# Designing a minibinder against oxalate decarboxylase OxdD

The target is oxalate decarboxylase OxdD from Bacillota.

Target sequence: MKTERVENMCGGEGHVIIKHILGETELNGKCGLYAEVTLEPGCTLGYHEHHGESETYYILSGEGMYDDNGNSRAVKAGDVTYTPDNCGHGLLNTGLEDLVFMALIIKE

Starting minibinder: GKKEKESYMRKLRAMVRAARAVKLSKKEKAEFRAATSNFNILMADPEFHKLMKELKKAIKNKDKKKIKKILLKILDLHAELLKKNQ

A model of the two together, with the target as the first chain:
């Protein structure tokens, strides 16, 4: 519904496009976010930590380098990531096409 | 630590920037994907860091011919390092 463009999100390079699937009313204080997120090639969703919440990414298309609480690993379409409470993560589009993923934040 | 992780990501971003600036064949794109998916092997090699310095300079100068030449050298280096680790 709402689409945002966030520059240098969490200290990353370039911009992040966030298409909010649910608004505040539908999230109902249970989730912090449910969105389709797009990183253009070379764009980064900067490393950040979650507190009082967890975050899941489900990669729909493209490929990237995922920072999993300080440990890097490649991700691709079909992959799922999970960042527990008090852990952090980041994501860089290392491909030559858009990296698109669903992001879900569950409040603890 | 954090500075080493930021250097890793910066260099990986520079690789993507270089690849976007030039035209790569299907084979070269596959080599690029292999190199970026197993990037630590390059990060551990001193020649990579020398080539990365040259690449960043070529990107700054917008010298597409030199960018491609250096990028292909990095892809060849990755292939050579994979052979040594087999």
């Amino acid at each position: 519904m709402k689409t945002e463009r966030v520059e240098n999100m969490c200290g990353g390079e370039g911009h992040v496009i966030i298409k909010h699937i649910l608004g505040e009313t539908e999230l109902n204080g249970k989730c912090g976010l449910y969105a389709e997120v797009t990183l253009e090639p070379g764009c980064t969703l900067g490393y950040h930590e979650h507190h009082g919440e967890s975050e899941t990414y489900y990669i729909l298309s493209g490929e990237g380098m995922y920072d999993d609480n300080g440990n890097s690993r490649a991700v691709k379409a079909g992959d799922v990531t999970y960042t527990p409470d008090n852990c952090g993560h980041g994501l860089l589009n290392t491909g030559l096409e858009d990296l698109v993923f669903m992001a879900l934040i569950i409040k603890e | 630590g954090k500075k080493e992780k930021e250097s890793y990501m910066r260099k990986l971003r520079a690789m993507v920037r270089a690849a976007r600036a030039v035209k790569l064949s299907k084979k070269e794109k596959a080599e690029f994907r292999a190199a970026t998916s197993n990037f630590n092997i390059l990060m551990a090699d001193p020649e990579f860091h020398k080539l990365m310095k040259e690449l960043k300079k070529a990107i700054k100068n917008k010298d597409k011919k030199k960018i491609k030449k250096i990028l292909l050298k990095i892809l060849d280096l990755h292939a050579e390092l994979l052979k040594k680790n087999q």

None of these binders has been made or assayed; all structures and binding effects are predictions.

## Round 1: V16F

V16F ranks far lower than the starting design, which remains the current lead. Val16, in the binder's first helix, rests against target Pro41, Gly42 and Thr94. With phenylalanine there, no reliable complex is predicted, which suggests that the ring is too large for this close fit.

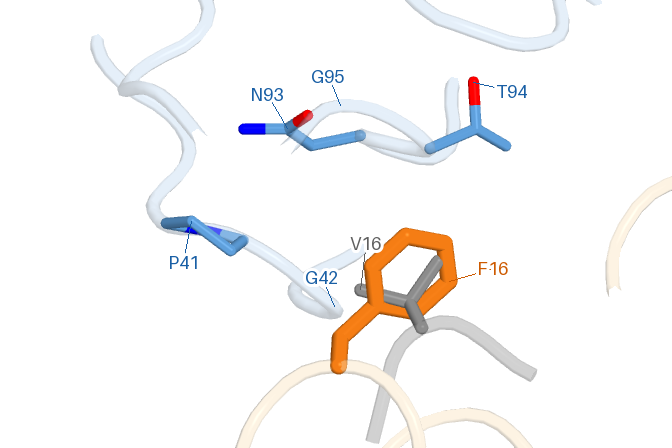
V16F near target Pro41, Gly42 and Thr94, with the old side chain gray, the new one orange and target residues blue. Here and below, any dashes link polar atoms that lie close in one sampled model; the discussion ignores those that don't recur across predictions.

## Round 2: K2R and K5S

K2R and K5S together are expected to enhance affinity, and both are carried forward. In the first helix, Lys2 has no consistent partner, whereas Arg2 lies against target Tyr47, whose ring suits a flat guanidinium group. Lys5 only grazes target Asp67 and Gly70, while Ser5 hydrogen-bonds to Asp67. Binder Tyr8 and Met9 also gain contact with target Met65. Either substitution could account for the gain.

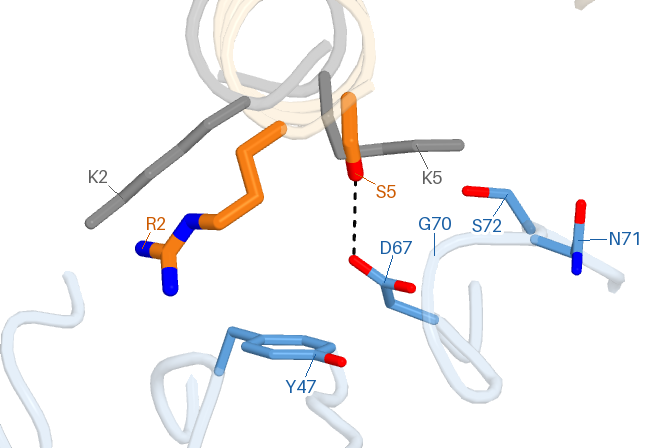
K2R and K5S with target Tyr47, Asp67, Gly70 and Ser72.

## Round 3: R2E, L12E, R13L and T36S

For R2E, L12E, R13L and T36S, the predicted effect is strongly negative, and no credible binding mode remains. In the lead, Arg2 meets target Tyr47, Leu12 covers target Met65, Leu92 and Thr94, and Arg13 touches target Glu13 and Leu92. Thr36, in the second helix, is peripheral. Placing a carboxylate on the largely nonpolar patch under Leu12 may be costly, but no single cause is isolated.

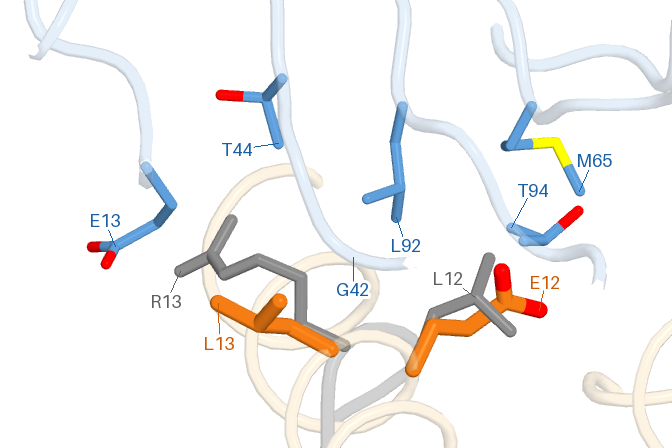
L12E and R13L with target Glu13, Met65, Leu92 and Thr94.

## Round 4: L12A

L12A outperforms the current lead in silico and replaces it. Alanine gives up leucine's packing on target Met65 and only brushes Leu92 and Thr94. Elsewhere, however, Ser5 gains contact with target Gly70 and a hydrogen bond to Ser72, and Met9 reaches target Leu91. The smaller side chain probably lets the first helix seat better.

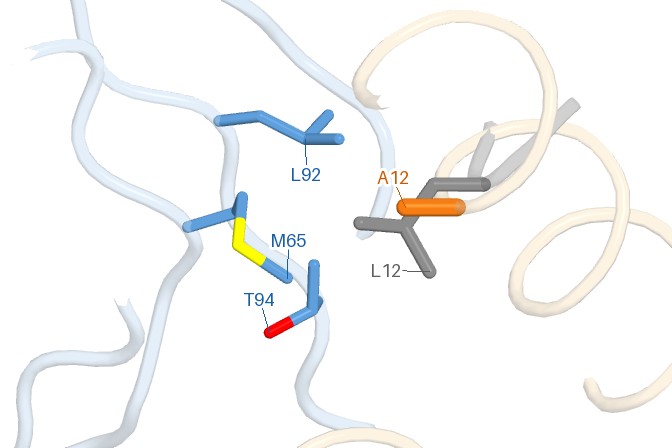
L12A with target Met65, Leu92 and Thr94.

## Round 5: V16Y

V16Y is expected to reduce affinity sharply, so valine stays. Its fit against target Pro41, Gly42 and Thr94 gives way to an uncertain pose. Tyrosine behaves like phenylalanine, pointing to ring size as the shared problem.

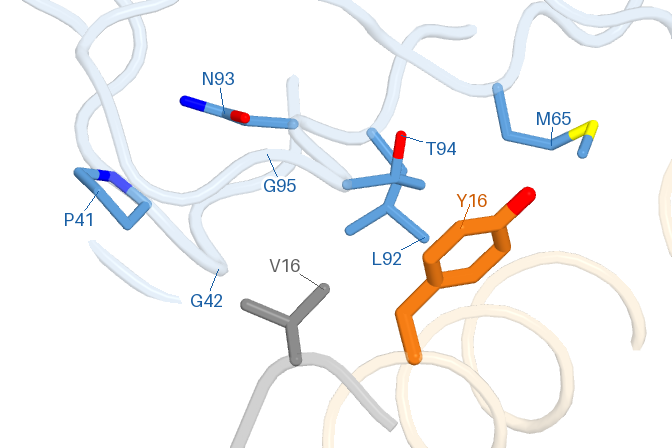
V16Y with target Pro41, Gly42, Thr94 and Gly95.

## Round 6: Y8M and F32H

Y8M with F32H ranks far below the current lead. Met8 keeps tyrosine's contact with target Ser72 but loses Met65. In the second helix, the more polar His32 abandons target Leu96, which Phe32 covers. The binder shifts: Lys29 and Arg33 leave target Leu96 and Glu63, and Phe39, in the third helix, moves from target Met65 to Ile21, Tyr34 and Leu60. Losing a hydrophobic anchor at position 32 is a plausible cause, though untested alone.

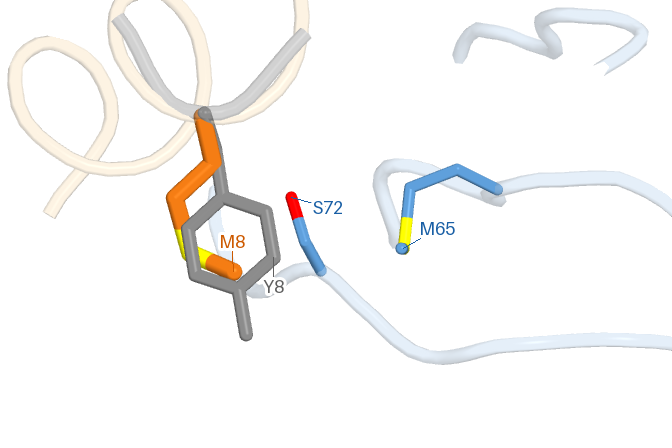
Y8M with target Met65 and Ser72.

## Round 7: S5Y

S5Y underperforms heavily in silico and is discarded. Tyrosine lies against target Asp67 and Ser72 without making serine's hydrogen bonds to them. Binder Tyr8, Met9 and Phe39 lose contacts too, as though the ring props the binder away from the surface.

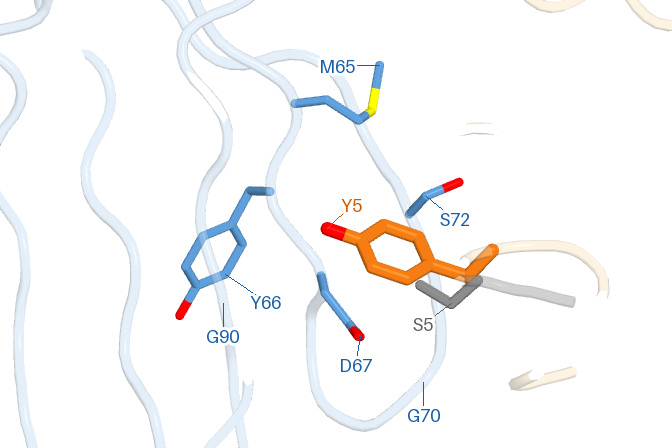
S5Y with target Asp67, Gly70 and Ser72.

## Round 8: A12Q

The predicted effect of A12Q is negative, and alanine is retained. Glutamine makes fuller contact than alanine, packing against target Met65 and Thr94, but Tyr8 loses target Ser72 and Phe39 loses Met65. As with leucine, a longer side chain seems to gain local contact at its neighbors' expense.

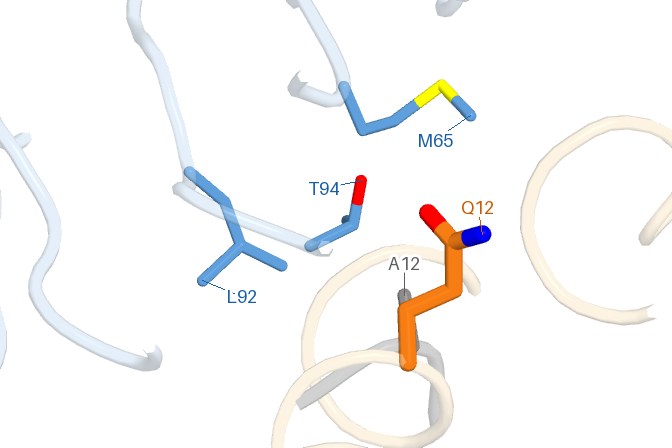
A12Q with target Met65, Leu92 and Thr94.

## Round 9: R2M, A12V, R13T and V16F

Combining R2M, A12V, R13T and V16F ranks far lower, with no dependable pose. The set removes Arg2, which in the current lead also forms a salt bridge with target Asp67, and Arg13, which hydrogen-bonds to the backbone of target Gly42. It adds bulk at positions 12 and 16. V16F is disruptive by itself, so little can be concluded about the others.

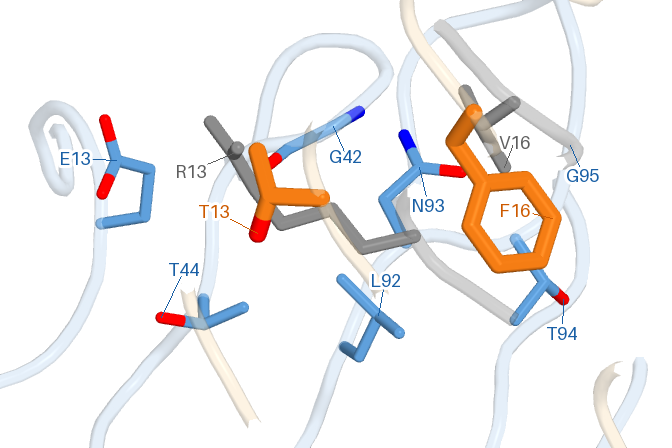
V16F and R13T with target Glu13, Gly42, Thr44 and Thr94.

## Round 10: S5D and A12V

S5D and A12V are expected to reduce affinity greatly. Asp5 trades serine's hydrogen bonds for a negative charge close to target Asp67, a likely repulsion. Val12 presses on target Leu92 and Thr94, and Ala19 reaches target Leu96, but Met9 loses target Met65 and Leu91, and Tyr8 loses Ser72. Charge and crowding may both contribute, and neither substitution is kept.

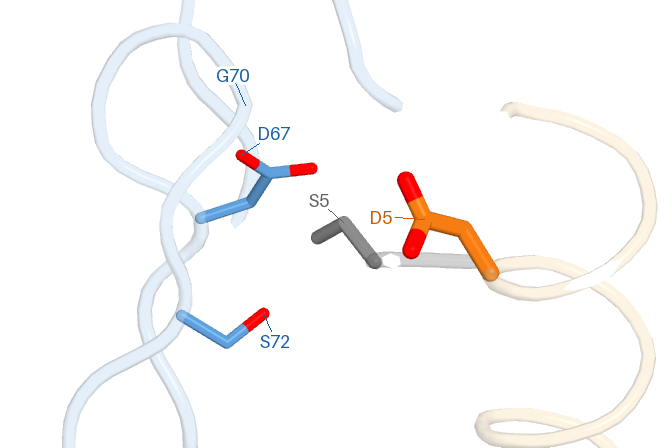
S5D with target Asp67, Gly70 and Ser72.

## Round 11: R2F

R2F alone ranks far below the current lead. Phenylalanine still meets target Tyr47 and adds Asn69 and Gly70, but it cannot form arginine's salt bridge with Asp67. The charge pairing appears to be worth more than the added packing.

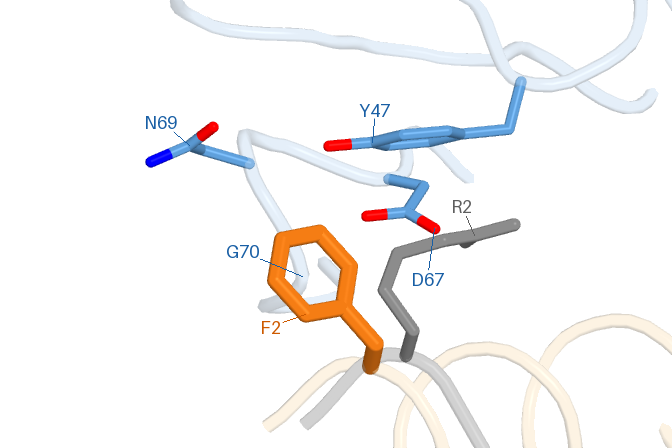
R2F with target Tyr47, Asp67, Asn69 and Gly70.

## Round 12: M9F

M9F is expected to enhance affinity and becomes the current lead. Phe9 keeps methionine's contacts with target Met65, Leu91 and Leu92 and extends to Thr44, Tyr66, Asp67 and Gly90. These strands evidently leave room for a flat ring, perhaps because Gly90 has no side chain. Nearby, Ser5 exchanges packing on target Gly70 for hydrogen bonds to the backbone of Gly70 and Ser72, and binder Gly1 makes a backbone-to-backbone hydrogen bond with Gly70.

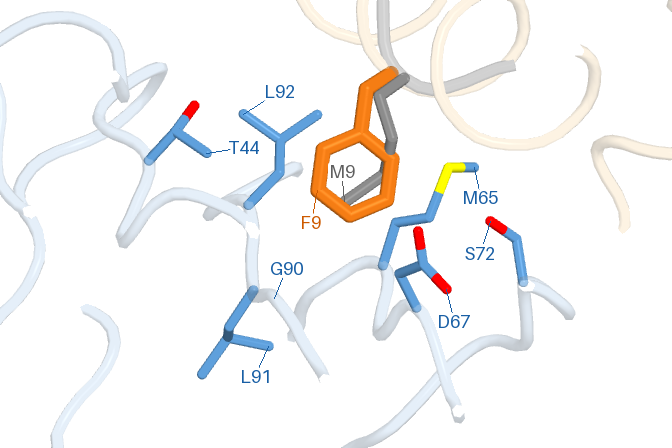
M9F with target Thr44, Met65, Asp67, Gly90, Leu91 and Leu92.

## Round 13: A12G

A12G underperforms in silico, leaving the lead unchanged. Ala12 now rests on target Met65, whereas glycine makes only glancing contact with Met65 and Leu92. Removing the methyl group probably costs both packing and helix stability.

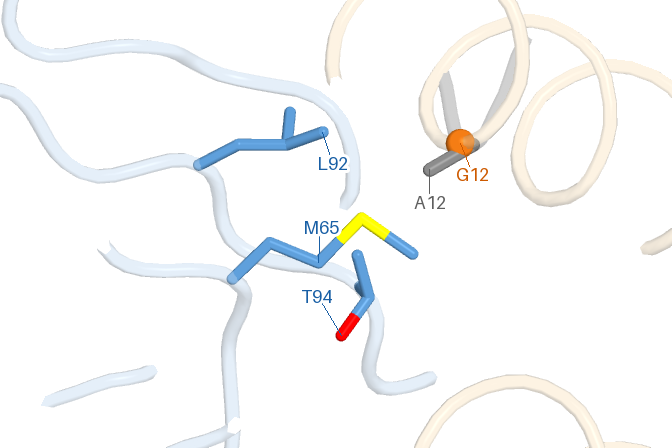
A12G with target Met65, Leu92 and Thr94.

## Round 14: G1N, Y8M, F32Y and N40G

G1N, Y8M, F32Y and N40G together rank higher and form the new lead. Tyr32 preserves the ring contact with target Leu96 and adds a hydrogen bond to the backbone of Thr94. Asn1 retains the backbone bond to target Gly70, Met8 keeps target Met65 but loses Ser72, and position 40 stays out of steady contact. Arg17 gains a salt bridge with target Glu13, while Thr36 leaves Thr94.

The Tyr32 hydroxyl is an attractive explanation, but its contribution is not isolated. Since Met8 is tolerated here, F32H becomes the likelier cause of the loss in round 6.

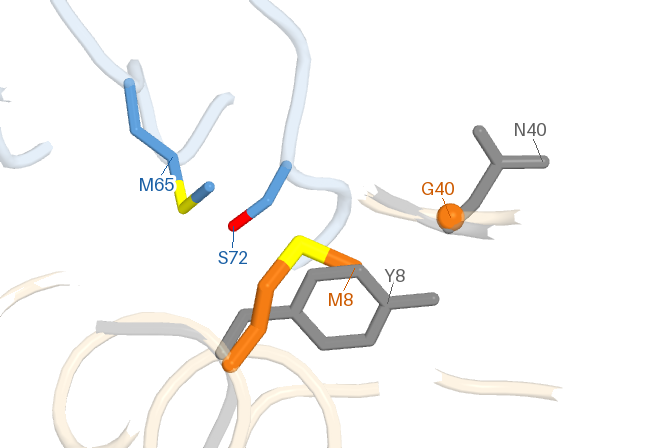
Y8M and N40G, shown with target Met65 and Ser72.

## Round 15: R2F, R17H, R33H and S37L

The predicted effect of R2F, R17H, R33H and S37L is strongly negative, and the set is dropped. Phe2 loses arginine's hold on target Tyr47, Gly70 and Asp67. His17 replaces the salt bridge to target Glu13 with a hydrogen bond, although Arg13 now pairs with that glutamate. His33 keeps contact with target Glu63 and adds a hydrogen bond, while Leu37, like serine, stays at the margin near target Ala74. Given round 11, R2F could explain much of the decline.

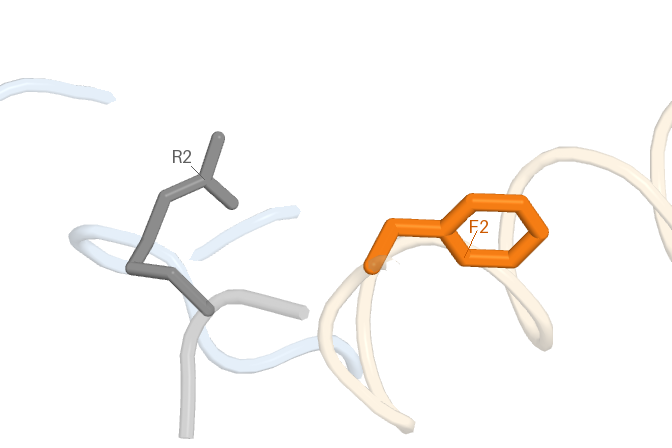
R2F with the old binder overlaid on the new pose, where no target residue is near enough to be drawn.

## Round 16: S5Y, A12I, R17I and F39A

S5Y, A12I, R17I and F39A rank far lower, so the lead stands. Tyr5 keeps a hydrogen bond to the backbone of target Gly70 but loses those to Ser72. Ile12 contacts target Leu92 and Thr94 in place of Met65, Ile17 forfeits the salt bridge to target Glu13, and Ala39 no longer reaches Met65. Arg13 and Ala19 gain contacts, but Asn1 and Arg2 lose target Gly70, and Met8 loses Met65. Bulk at positions 5 and 12 may again unseat the helix, though the four effects cannot be separated.

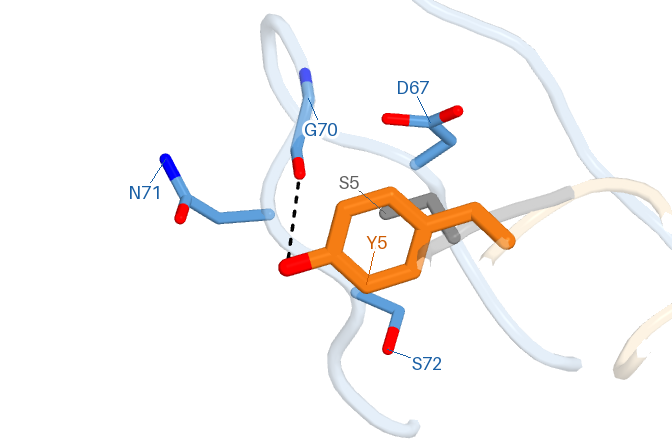
S5Y with target Asp67, Gly70, Asn71 and Ser72.

## The final design

The best design is that of round 14, carrying G1N, K2R, K5S, Y8M, M9F, L12A, F32Y and N40G. It ranks far above the starting design, and its interface is modeled with confidence.

Final sequence: NRKESESMFRKARAMVRAARAVKLSKKEKAEYRAATSNFGILMADPEFHKLMKELKKAIKNKDKKKIKKILLKILDLHAELLKKNQ

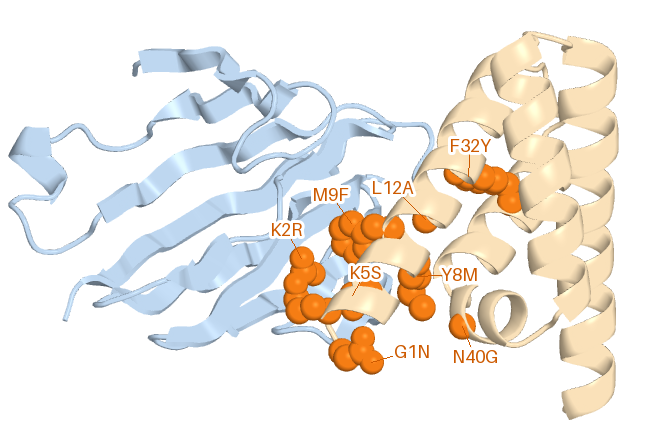
The final complex, with the target pale blue, the binder pale orange and side chains that differ from the start as orange spheres.

## What this target wants from a binder

The predictions favor a first helix that lies close to the target, with side chains sized to each site. Position 9 suits an aromatic ring over target Met65, Gly90 and Leu92. Position 12 does best with alanine, ahead of leucine, glutamine and glycine, and position 16 favors compact valine against target Pro41 and Gly42. At the helix's start, Arg2 pairs with target Asp67 beside Tyr47, and a small, neutral Ser5 hydrogen-bonds to target Gly70 and Ser72.

Less directly tested support comes from Tyr32 at target Leu96 and Thr94, Met8 and Phe39 at target Met65, and Arg13 and Arg17 near target Glu13.

The predictions argue against aromatic rings at positions 5 and 16, bulk at 12 and the loss of arginine at 2. Acidic residues near target Asp67 and histidine at 32 also look unfavorable, though they appear only in combinations. Added contact at one position is a poor bargain when it displaces neighbors or sacrifices a salt bridge.